Designing a nanobody against a DUF4219 domain-containing protein

The site on this DUF4219 domain-containing protein is a largely helical surface where small hydrophobic side chains lie among histidines, serines and charged residues. A binder has to cover the nonpolar parts without leaving their polar neighbours stripped of water and short of partners. All structures and effects described here are model predictions, untested by experiment.

Target sequence: MSLPVLDGKNYERWHIQMKALFGYQEVLEVVQHGYQIIDEEGTEAQRAAFRESKKKDCKALCMIHQCVDESNFEEIANVKTAKEAWDTLEKSYAGAEKVKKVKLQTLRREYELLQMKKGESIAEYFTKIGSLSNLMKGCGEAVRDQLVVEKVLRTLTSKFDHVVVAIEESKDLESFKIEELQSSLEAHE

Starting nanobody: EVQLVESGGGLVQAGGSLRLSCAASGFTLSNYPMTWYRQAPGKEREWVAAITRRGTILYADSVKGRFTISRDNSKNTVYLQMNSLKPEDTAVYYCNVFNFGERGRLEQYWGQGTQVTVSS

Backbone model:
Amino acid sequence: MSLPVLDGKNYERWHIQMKALFGYQEVLEVVQHGYQIIDEEGTEAQRAAFRESKKKDCKALCMIHQCVDESNFEEIANVKTAKEAWDTLEKSYAGAEKVKKVKLQTLRREYELLQMKKGESIAEYFTKIGSLSNLMKGCGEAVRDQLVVEKVLRTLTSKFDHVVVAIEESKDLESFKIEELQSSLEAHE
Amino acid sequence: EVQLVESGGGLVQAGGSLRLSCAASGFTLSNYPMTWYRQAPGKEREWVAAITRRGTILYADSVKGRFTISRDNSKNTVYLQMNSLKPEDTAVYYCNVFNFGERGRLEQYWGQGTQVTVSS
């Protein structure tokens, strides 16, 4: 089993995978909440709990170090606890996730507003939809092919109204491939 | 062999009427969408009226209220009744049938066309 490696592009997936790994290794508590502070006036049970907690912290910190690339390692190289390392990486990537979410909302709006323009070719329109779909996928939202087909059919110019009705009357609209739909529409152009 | 043969075109004065026919052979026309297209000189071909397999009828905005498409299954023929004709209706009128083949791939057949000329 290969270890996940944080590379600046995969923080959300890396974070999920690391939490699962911390759970499996029984170190998640010290990563999230820190290791137990020593009470030198405590019982032997309390001192033993501190030693176990510190051991788990060291284990988790080593796991984090092995699961980051060189750039991310430099951000946490001087950090002495697993919690500090984990929180430092989370803070470093919180801005990037926020930007990605804002970008996705803009792309969703553009996708919903996109319509075929008068005089635009079918090839030009499909290129626009494909480009927006790919950008949305890069921000974490893939659009299913059936939804793309439905989007196209409701946003074509009136030049294609008779083709649209005929396609919608067919009994297997869900089997249409995007490239076959494009070819069919180009034949009516 | 699939054939579509248009007839009924001609010269008519503005405000007049013509009835176009599209006779189909080699297939049963009621199984397929049938469309009338027209093409004026120097212009792109445009659809004007269609009747779908299920009998849904559509018209382009430019001909609504003036043109009527109908189908006679006993004669394997589609008609286009053109009333209140205008000079801008002058074009070669084509009959088209299409079918969705494998995975939605379009197959279509065209007639040779019939000339309609509307004089002012």

Numbering is sequential along each chain, and substitutions are always in the nanobody. In the starting design, our first baseline, framework residues Tyr37 and Trp47 meet target His162, CDR2 hydrogen bonds to target Glu169, and CDR3 lies across target Ala166, Ile167, Ser184 and His188.

1. Leu29 to Ile in CDR1 and Arg105 to Ser in CDR3 leave predicted affinity about the same. Position 29 has no steady contact with either side chain. Arg105 only grazes target Glu180 and Ser184, whereas Ser105 bonds to Glu180 through its backbone. Meanwhile Tyr37 loses its packing on target His162 and Trp47 its bond to target Ser158, which may offset this. The baseline stays.

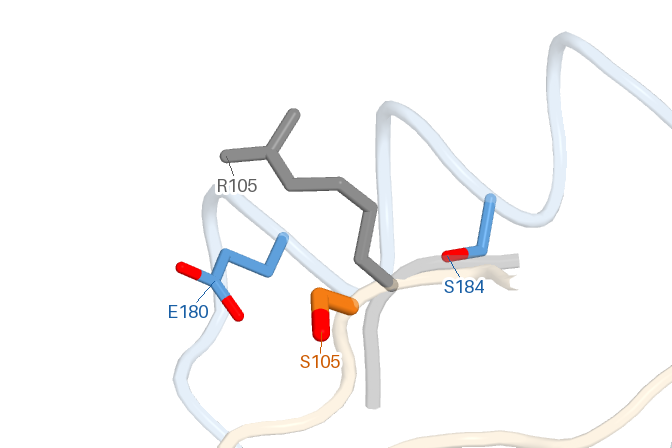
Arg105 to Ser near target Glu180 and Ser184, with the old side chain gray, the new one orange and target residues blue. In every panel, a dashed line is a polar contact in that particular model; the text goes by what most predictions agree on, which may be fewer bonds.

2. Phe98 to Val, Gly104 to Thr and Leu106 to Ser, all in CDR3, give a predicted loss. In the baseline, Phe98 rests on target Ala166 and His188, Leu106 covers target Ser184 and His188, and the Gly104 backbone bonds to Ser184. The variant cannot be placed reliably, so I can only infer that shrinking the hydrophobic side chains leaves this patch poorly covered.

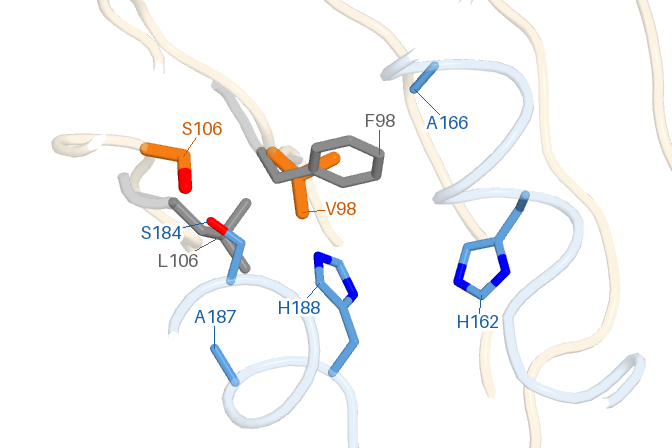
Leu106 to Ser and Phe98 to Val, laid onto the baseline pose near target Ala166, Ser184 and His188.

3. With Ala50 to Ser in CDR2, plus Phe98 to Tyr and Phe100 to Leu in CDR3, predicted affinity falls. Ala50 brushes target His162 in the baseline and Phe100 lies against target Ile167; the variant has no dependable pose. Tyrosine keeps the ring at 98 but adds a hydroxyl that could be costly to bury, though either accompanying substitution might be responsible.

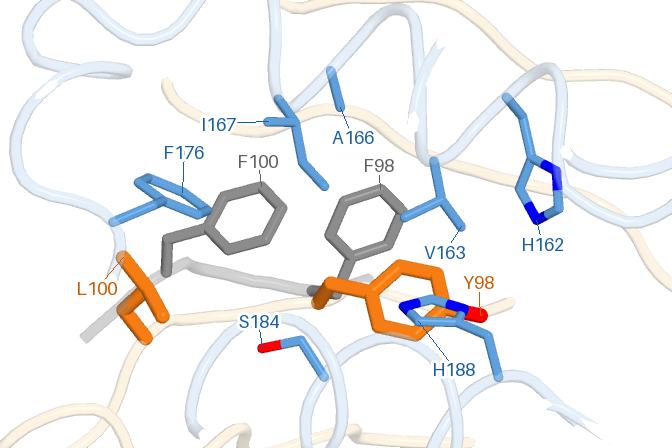
Phe98 to Tyr and Phe100 to Leu, overlaid on the baseline pose beside target Ala166, Ile167 and His188.

4. Phe98 to Gly, Gly104 to Glu and Leu106 to Val bring a predicted loss. The ring that covers target Ala166 and His188 disappears, and a charged side chain replaces the glycine bonded to target Ser184. Lost packing or an altered loop shape is plausible, but the new contacts are too uncertain to read.

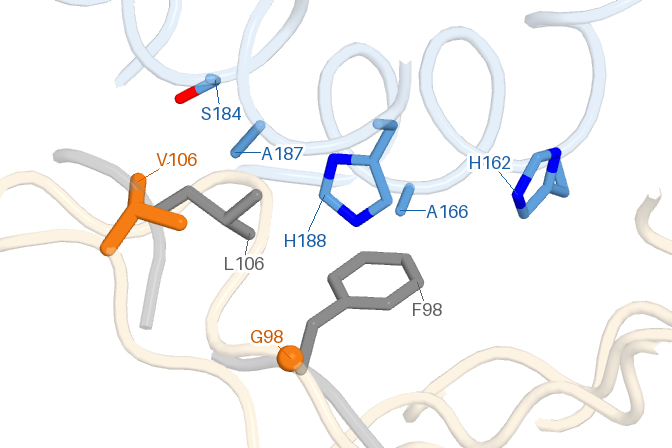
Leu106 to Val and Phe98 to Gly, with target Ala166, Ser184 and His188.

5. This design combines Thr52 to Ser and Thr56 to Lys in CDR2 with Arg103 to Gly in CDR3, and predicted affinity rises. Ser52 keeps the hydrogen bond to target Glu169, while position 56 trades its own for packing on target Val165. The backbones of Arg53 and Arg54 now bond to Glu169, and Leu58 reaches target His162. Gly103 gives up packing on target Lys177 but removes a positive charge from beside it. Better CDR2 seating or reduced repulsion could explain the gain, and all three substitutions enter the baseline.

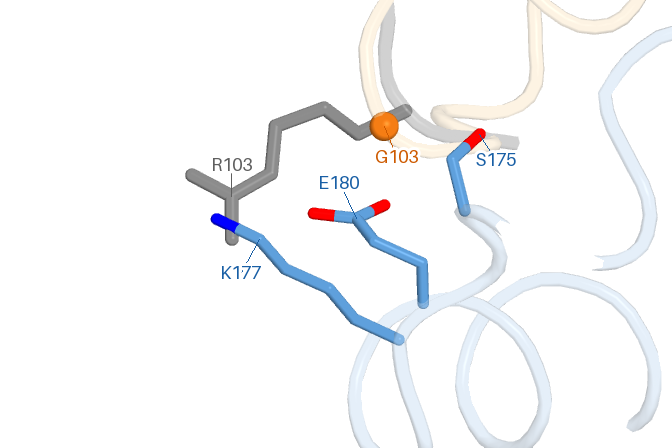
Arg103 to Gly beside target Ser175, Lys177 and Glu180.

6. Ser52 to Arg, Arg53 to Asn and Phe98 to Ser produce a large predicted loss. Ser52 and Arg53 both hydrogen bond to target Glu169 in the baseline, and no convincing complex emerges for the variant. Arginine may be too bulky for the serine's place, while a serine at 98 could hardly span target Ala166 and His188.

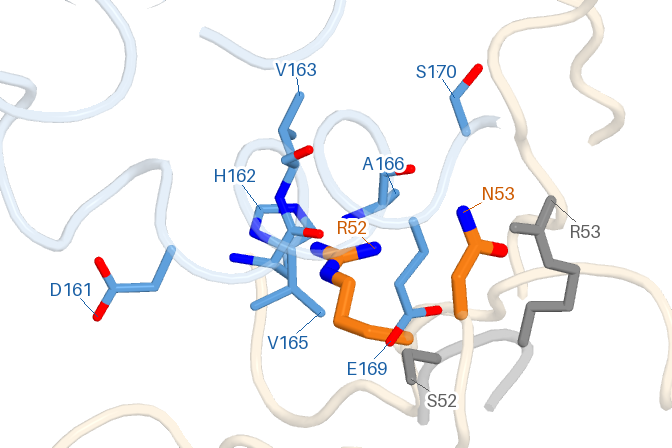
Ser52 to Arg and Arg53 to Asn, superimposed on the baseline pose near target Val165, Ala166 and Glu169.

7. Glu102 to Pro, alone in CDR3, makes no appreciable difference to predicted affinity. Neither residue keeps a steady contact with the target, which probably explains why so different a side chain is tolerated. The baseline retains glutamate.

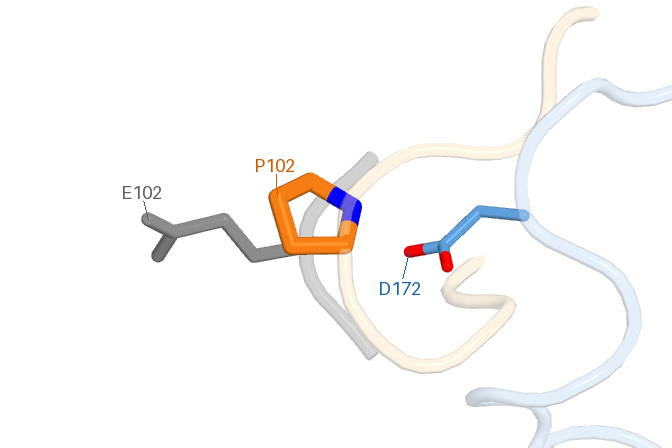
Glu102 to Pro, shown with target Asp172.

8. After Ser52 to Asp and Lys56 to Tyr, predicted affinity falls sharply. The baseline has a hydroxyl bonded to target Glu169 and a lysine lying against target Val165. The variant's placement is uncertain, but I suspect that aspartate repels the Glu169 carboxylate. The tyrosine ring may also fit poorly.

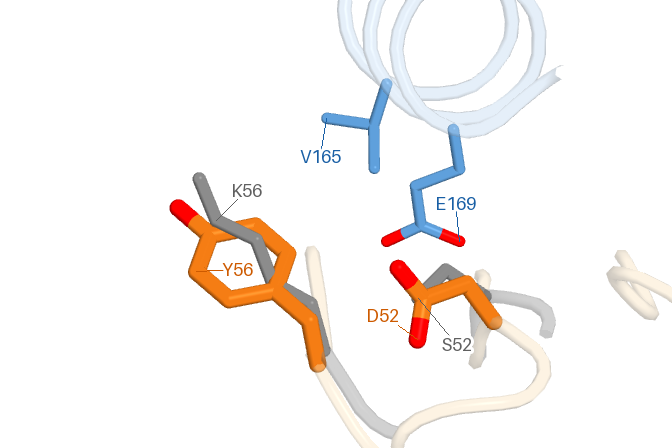
Lys56 to Tyr and Ser52 to Asp, laid onto the baseline pose by target Val165 and Glu169.

9. Changing both Arg53 and Arg54 to Asn in CDR2 leaves predicted affinity level, and the baseline stands. Both arginines hydrogen bond to target Glu169 and pack against it; Asn53 merely skims it, and Asn54 keeps only the packing. Those bonds, and the positive charges, apparently contribute little on balance.

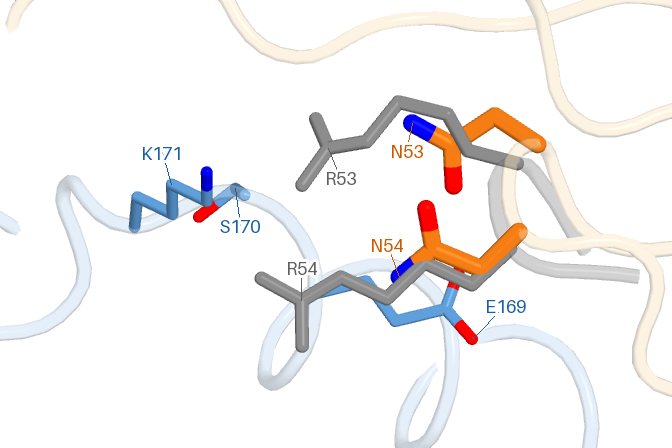
Arg53 to Asn and Arg54 to Asn near target Glu169, Ser170 and Lys171.

10. Arg53 to Ile, Arg54 to Lys and Gly103 to Arg yield no clear predicted change and are not kept. Ile53 preserves the backbone bond to target Glu169, while Lys54 only packs there. Arg103 again lies against the like-charged target Lys177, and Arg105 gains a salt bridge to target Glu180. Either the repulsion is mild or the other changes compensate.

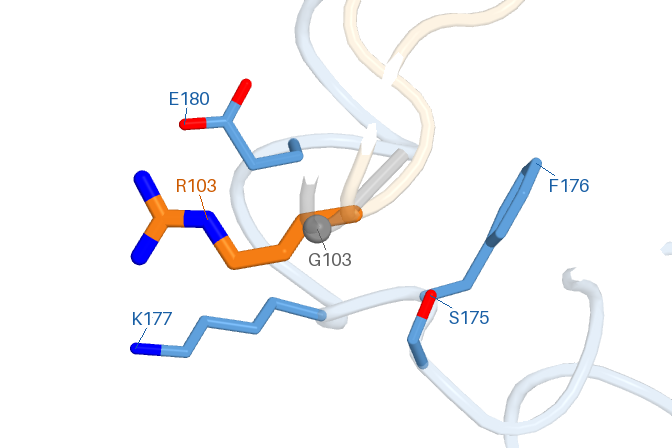
Gly103 to Arg beside target Ser175, Phe176, Lys177 and Glu180.

11. Pro33 to Asn in CDR1 with Gly103 to Thr gives a large predicted gain. Asn33 sits on target Ala166 as proline does, and Thr103, like glycine, makes only glancing contact around target Ser175 and Glu180. Arg54 gains a bond to the backbone of target Glu169, while the Arg53 backbone loses its bond to that residue. These contacts do not explain so large an effect. Both substitutions are carried forward, and neither can be credited alone.

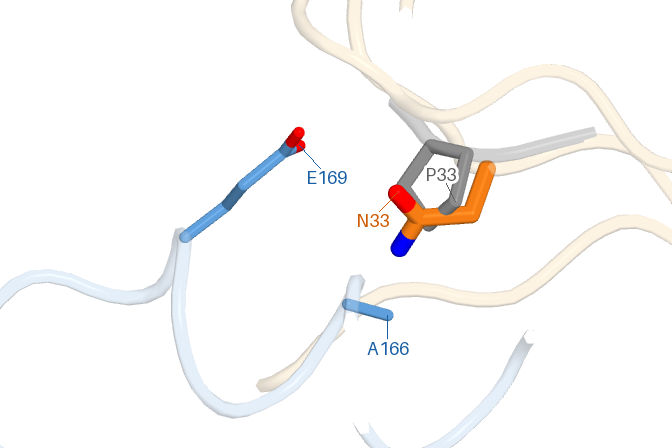
Pro33 to Asn with target Ala166 and Glu169.

12. Arg54 to Asn, Phe98 to Gln and Thr103 to His make predicted affinity fall steeply. No trustworthy pose remains to compare. Since Asn54 is tolerated in design 9 and position 103 touches the target only lightly, the likeliest cause is a polar amide replacing the ring on target Ala166 and His188, although His103 cannot be excluded.

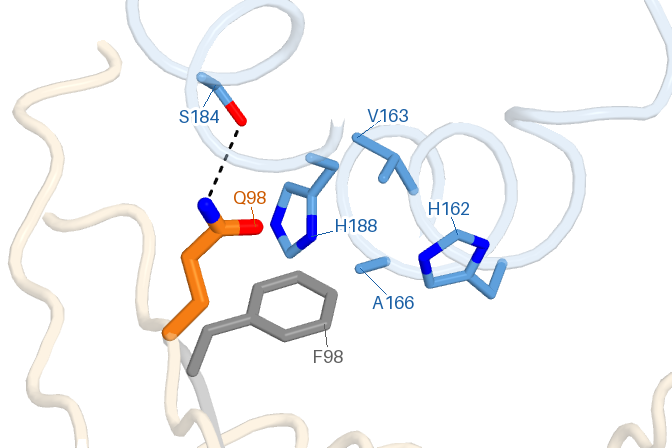
Phe98 to Gln among target His162, Ala166 and His188.

13. With the single substitution Leu106 to Glu, predicted affinity rises. Leucine in this baseline only brushes target Ser184, Ala187 and His188, whereas glutamate hydrogen bonds to Ser184 and His188 and packs against the histidine. A carboxylate suits hydroxyl and imidazole donors, which probably accounts for the gain. Nearby, Phe100 shifts from target Phe176 to Ser170 and Lys171, and Gln108 bonds to the backbone of target Ala187. Arg53 loses its bond to the target Glu169 backbone. Glu106 joins the baseline.

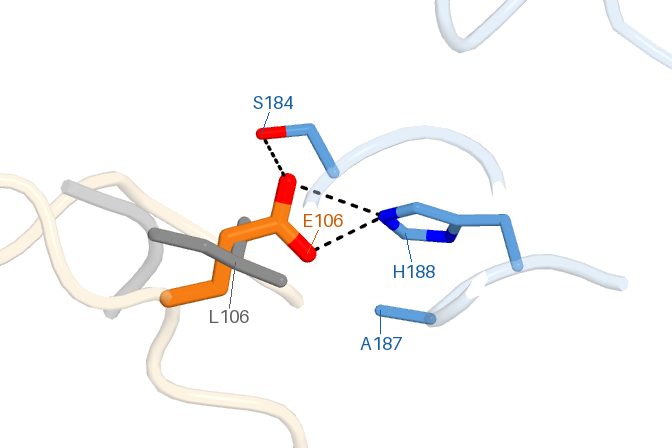
Leu106 to Glu beside target Ser184, Ala187 and His188.

14. Leu58 to Arg in CDR2 and Phe100 to Gln cause a large predicted loss. Arg58 still lies on target Val165, but the phenylalanine's broad contact with target Ala166, Ile167, Ser170 and Lys171 gives way to a hydrogen bond from Gln100 to target Ser184. That looks a poor exchange, though the new charge at 58 may also matter, and the Arg54 backbone loses its bond to target Glu169.

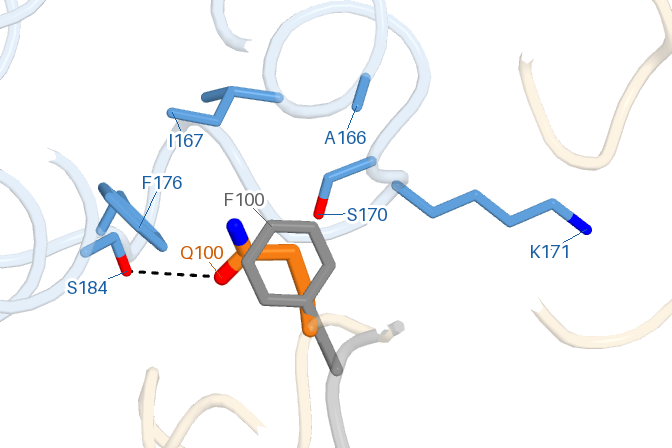
Phe100 to Gln with target Ala166, Ile167, Ser170, Lys171 and Ser184.

15. For Arg53 to Lys, Phe100 to Arg and Glu106 to Lys, predicted affinity falls a long way. The variant finds no reliable pose. Arg53 hardly reaches target Glu169 in the baseline, so suspicion rests on CDR3, where a charge replaces the ring on target Ile167 and lysine cannot accept hydrogen bonds from target Ser184 and His188.

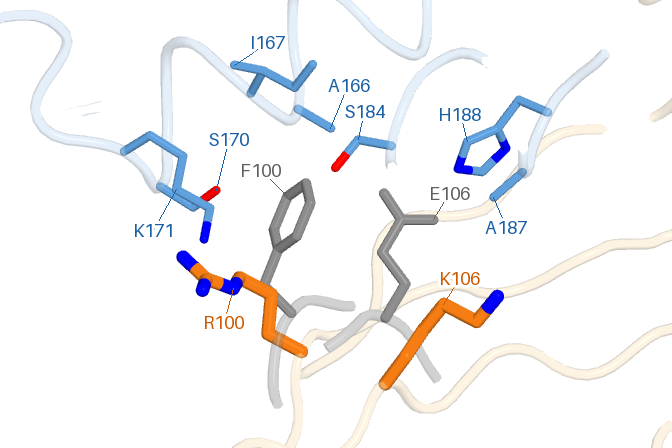
Phe100 to Arg and Glu106 to Lys, overlaid on the baseline pose near target Ile167, Ser184 and His188.

16. Arg54 to Tyr and Leu58 to Pro result in a predicted loss. Tyr54 rests on target Glu169 without the arginine's hydrogen bonds, and Pro58 keeps contact with target Val165 while adding His162. Because position 54 sheds hydrogen bonding harmlessly in designs 9 and 10, backbone strain from proline is a reasonable, unproven explanation.

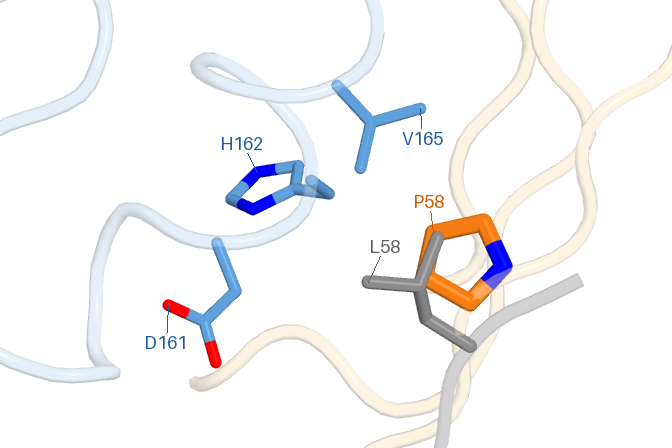
Leu58 to Pro near target Asp161, His162 and Val165.

The best overall is design 13, a large predicted gain over the start with a confidently modelled interface. It carries Pro33 to Asn, Thr52 to Ser, Thr56 to Lys, Arg103 to Thr and Leu106 to Glu.

Final nanobody: EVQLVESGGGLVQAGGSLRLSCAASGFTLSNYNMTWYRQAPGKEREWVAAISRRGKILYADSVKGRFTISRDNSKNTVYLQMNSLKPEDTAVYYCNVFNFGETGREEQYWGQGTQVTVSS

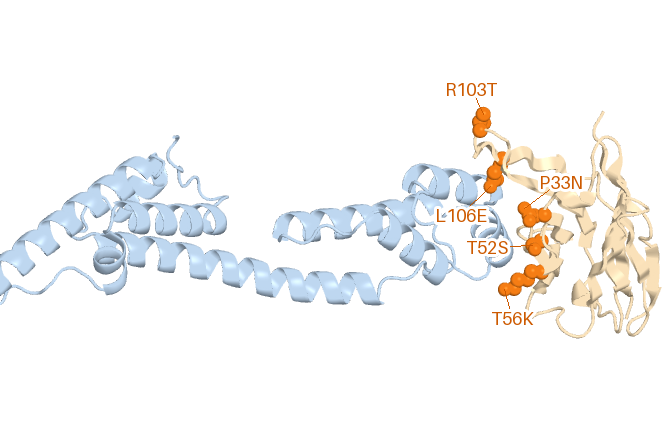
The final complex, with the target pale blue, the nanobody pale orange and side chains that differ from the start as orange spheres.

For this target, the predictions favor an aromatic centre bordered by polar partners. Binder Phe98 covers target Ala166 and His188, and Phe100 covers the patch around target Ile167. Every design replacing either shows a predicted loss, although always alongside other substitutions. The cleanest evidence supports glutamate at 106, facing target Ser184 and His188.

In CDR2 they favor a small hydroxyl side chain at 52 for target Glu169, with Lys56 and Leu58 against target Val165. Asn33 and Thr103 are favored as a pair. Binder Thr35, Tyr37 and Trp47 hold target His162 but are never varied, while positions 53, 54 and 102 tolerate some change. The predictions argue against small or polar replacements for the phenylalanines and, less certainly, against bulk or charge at 52, arginine or proline at 58, and lysine at 106.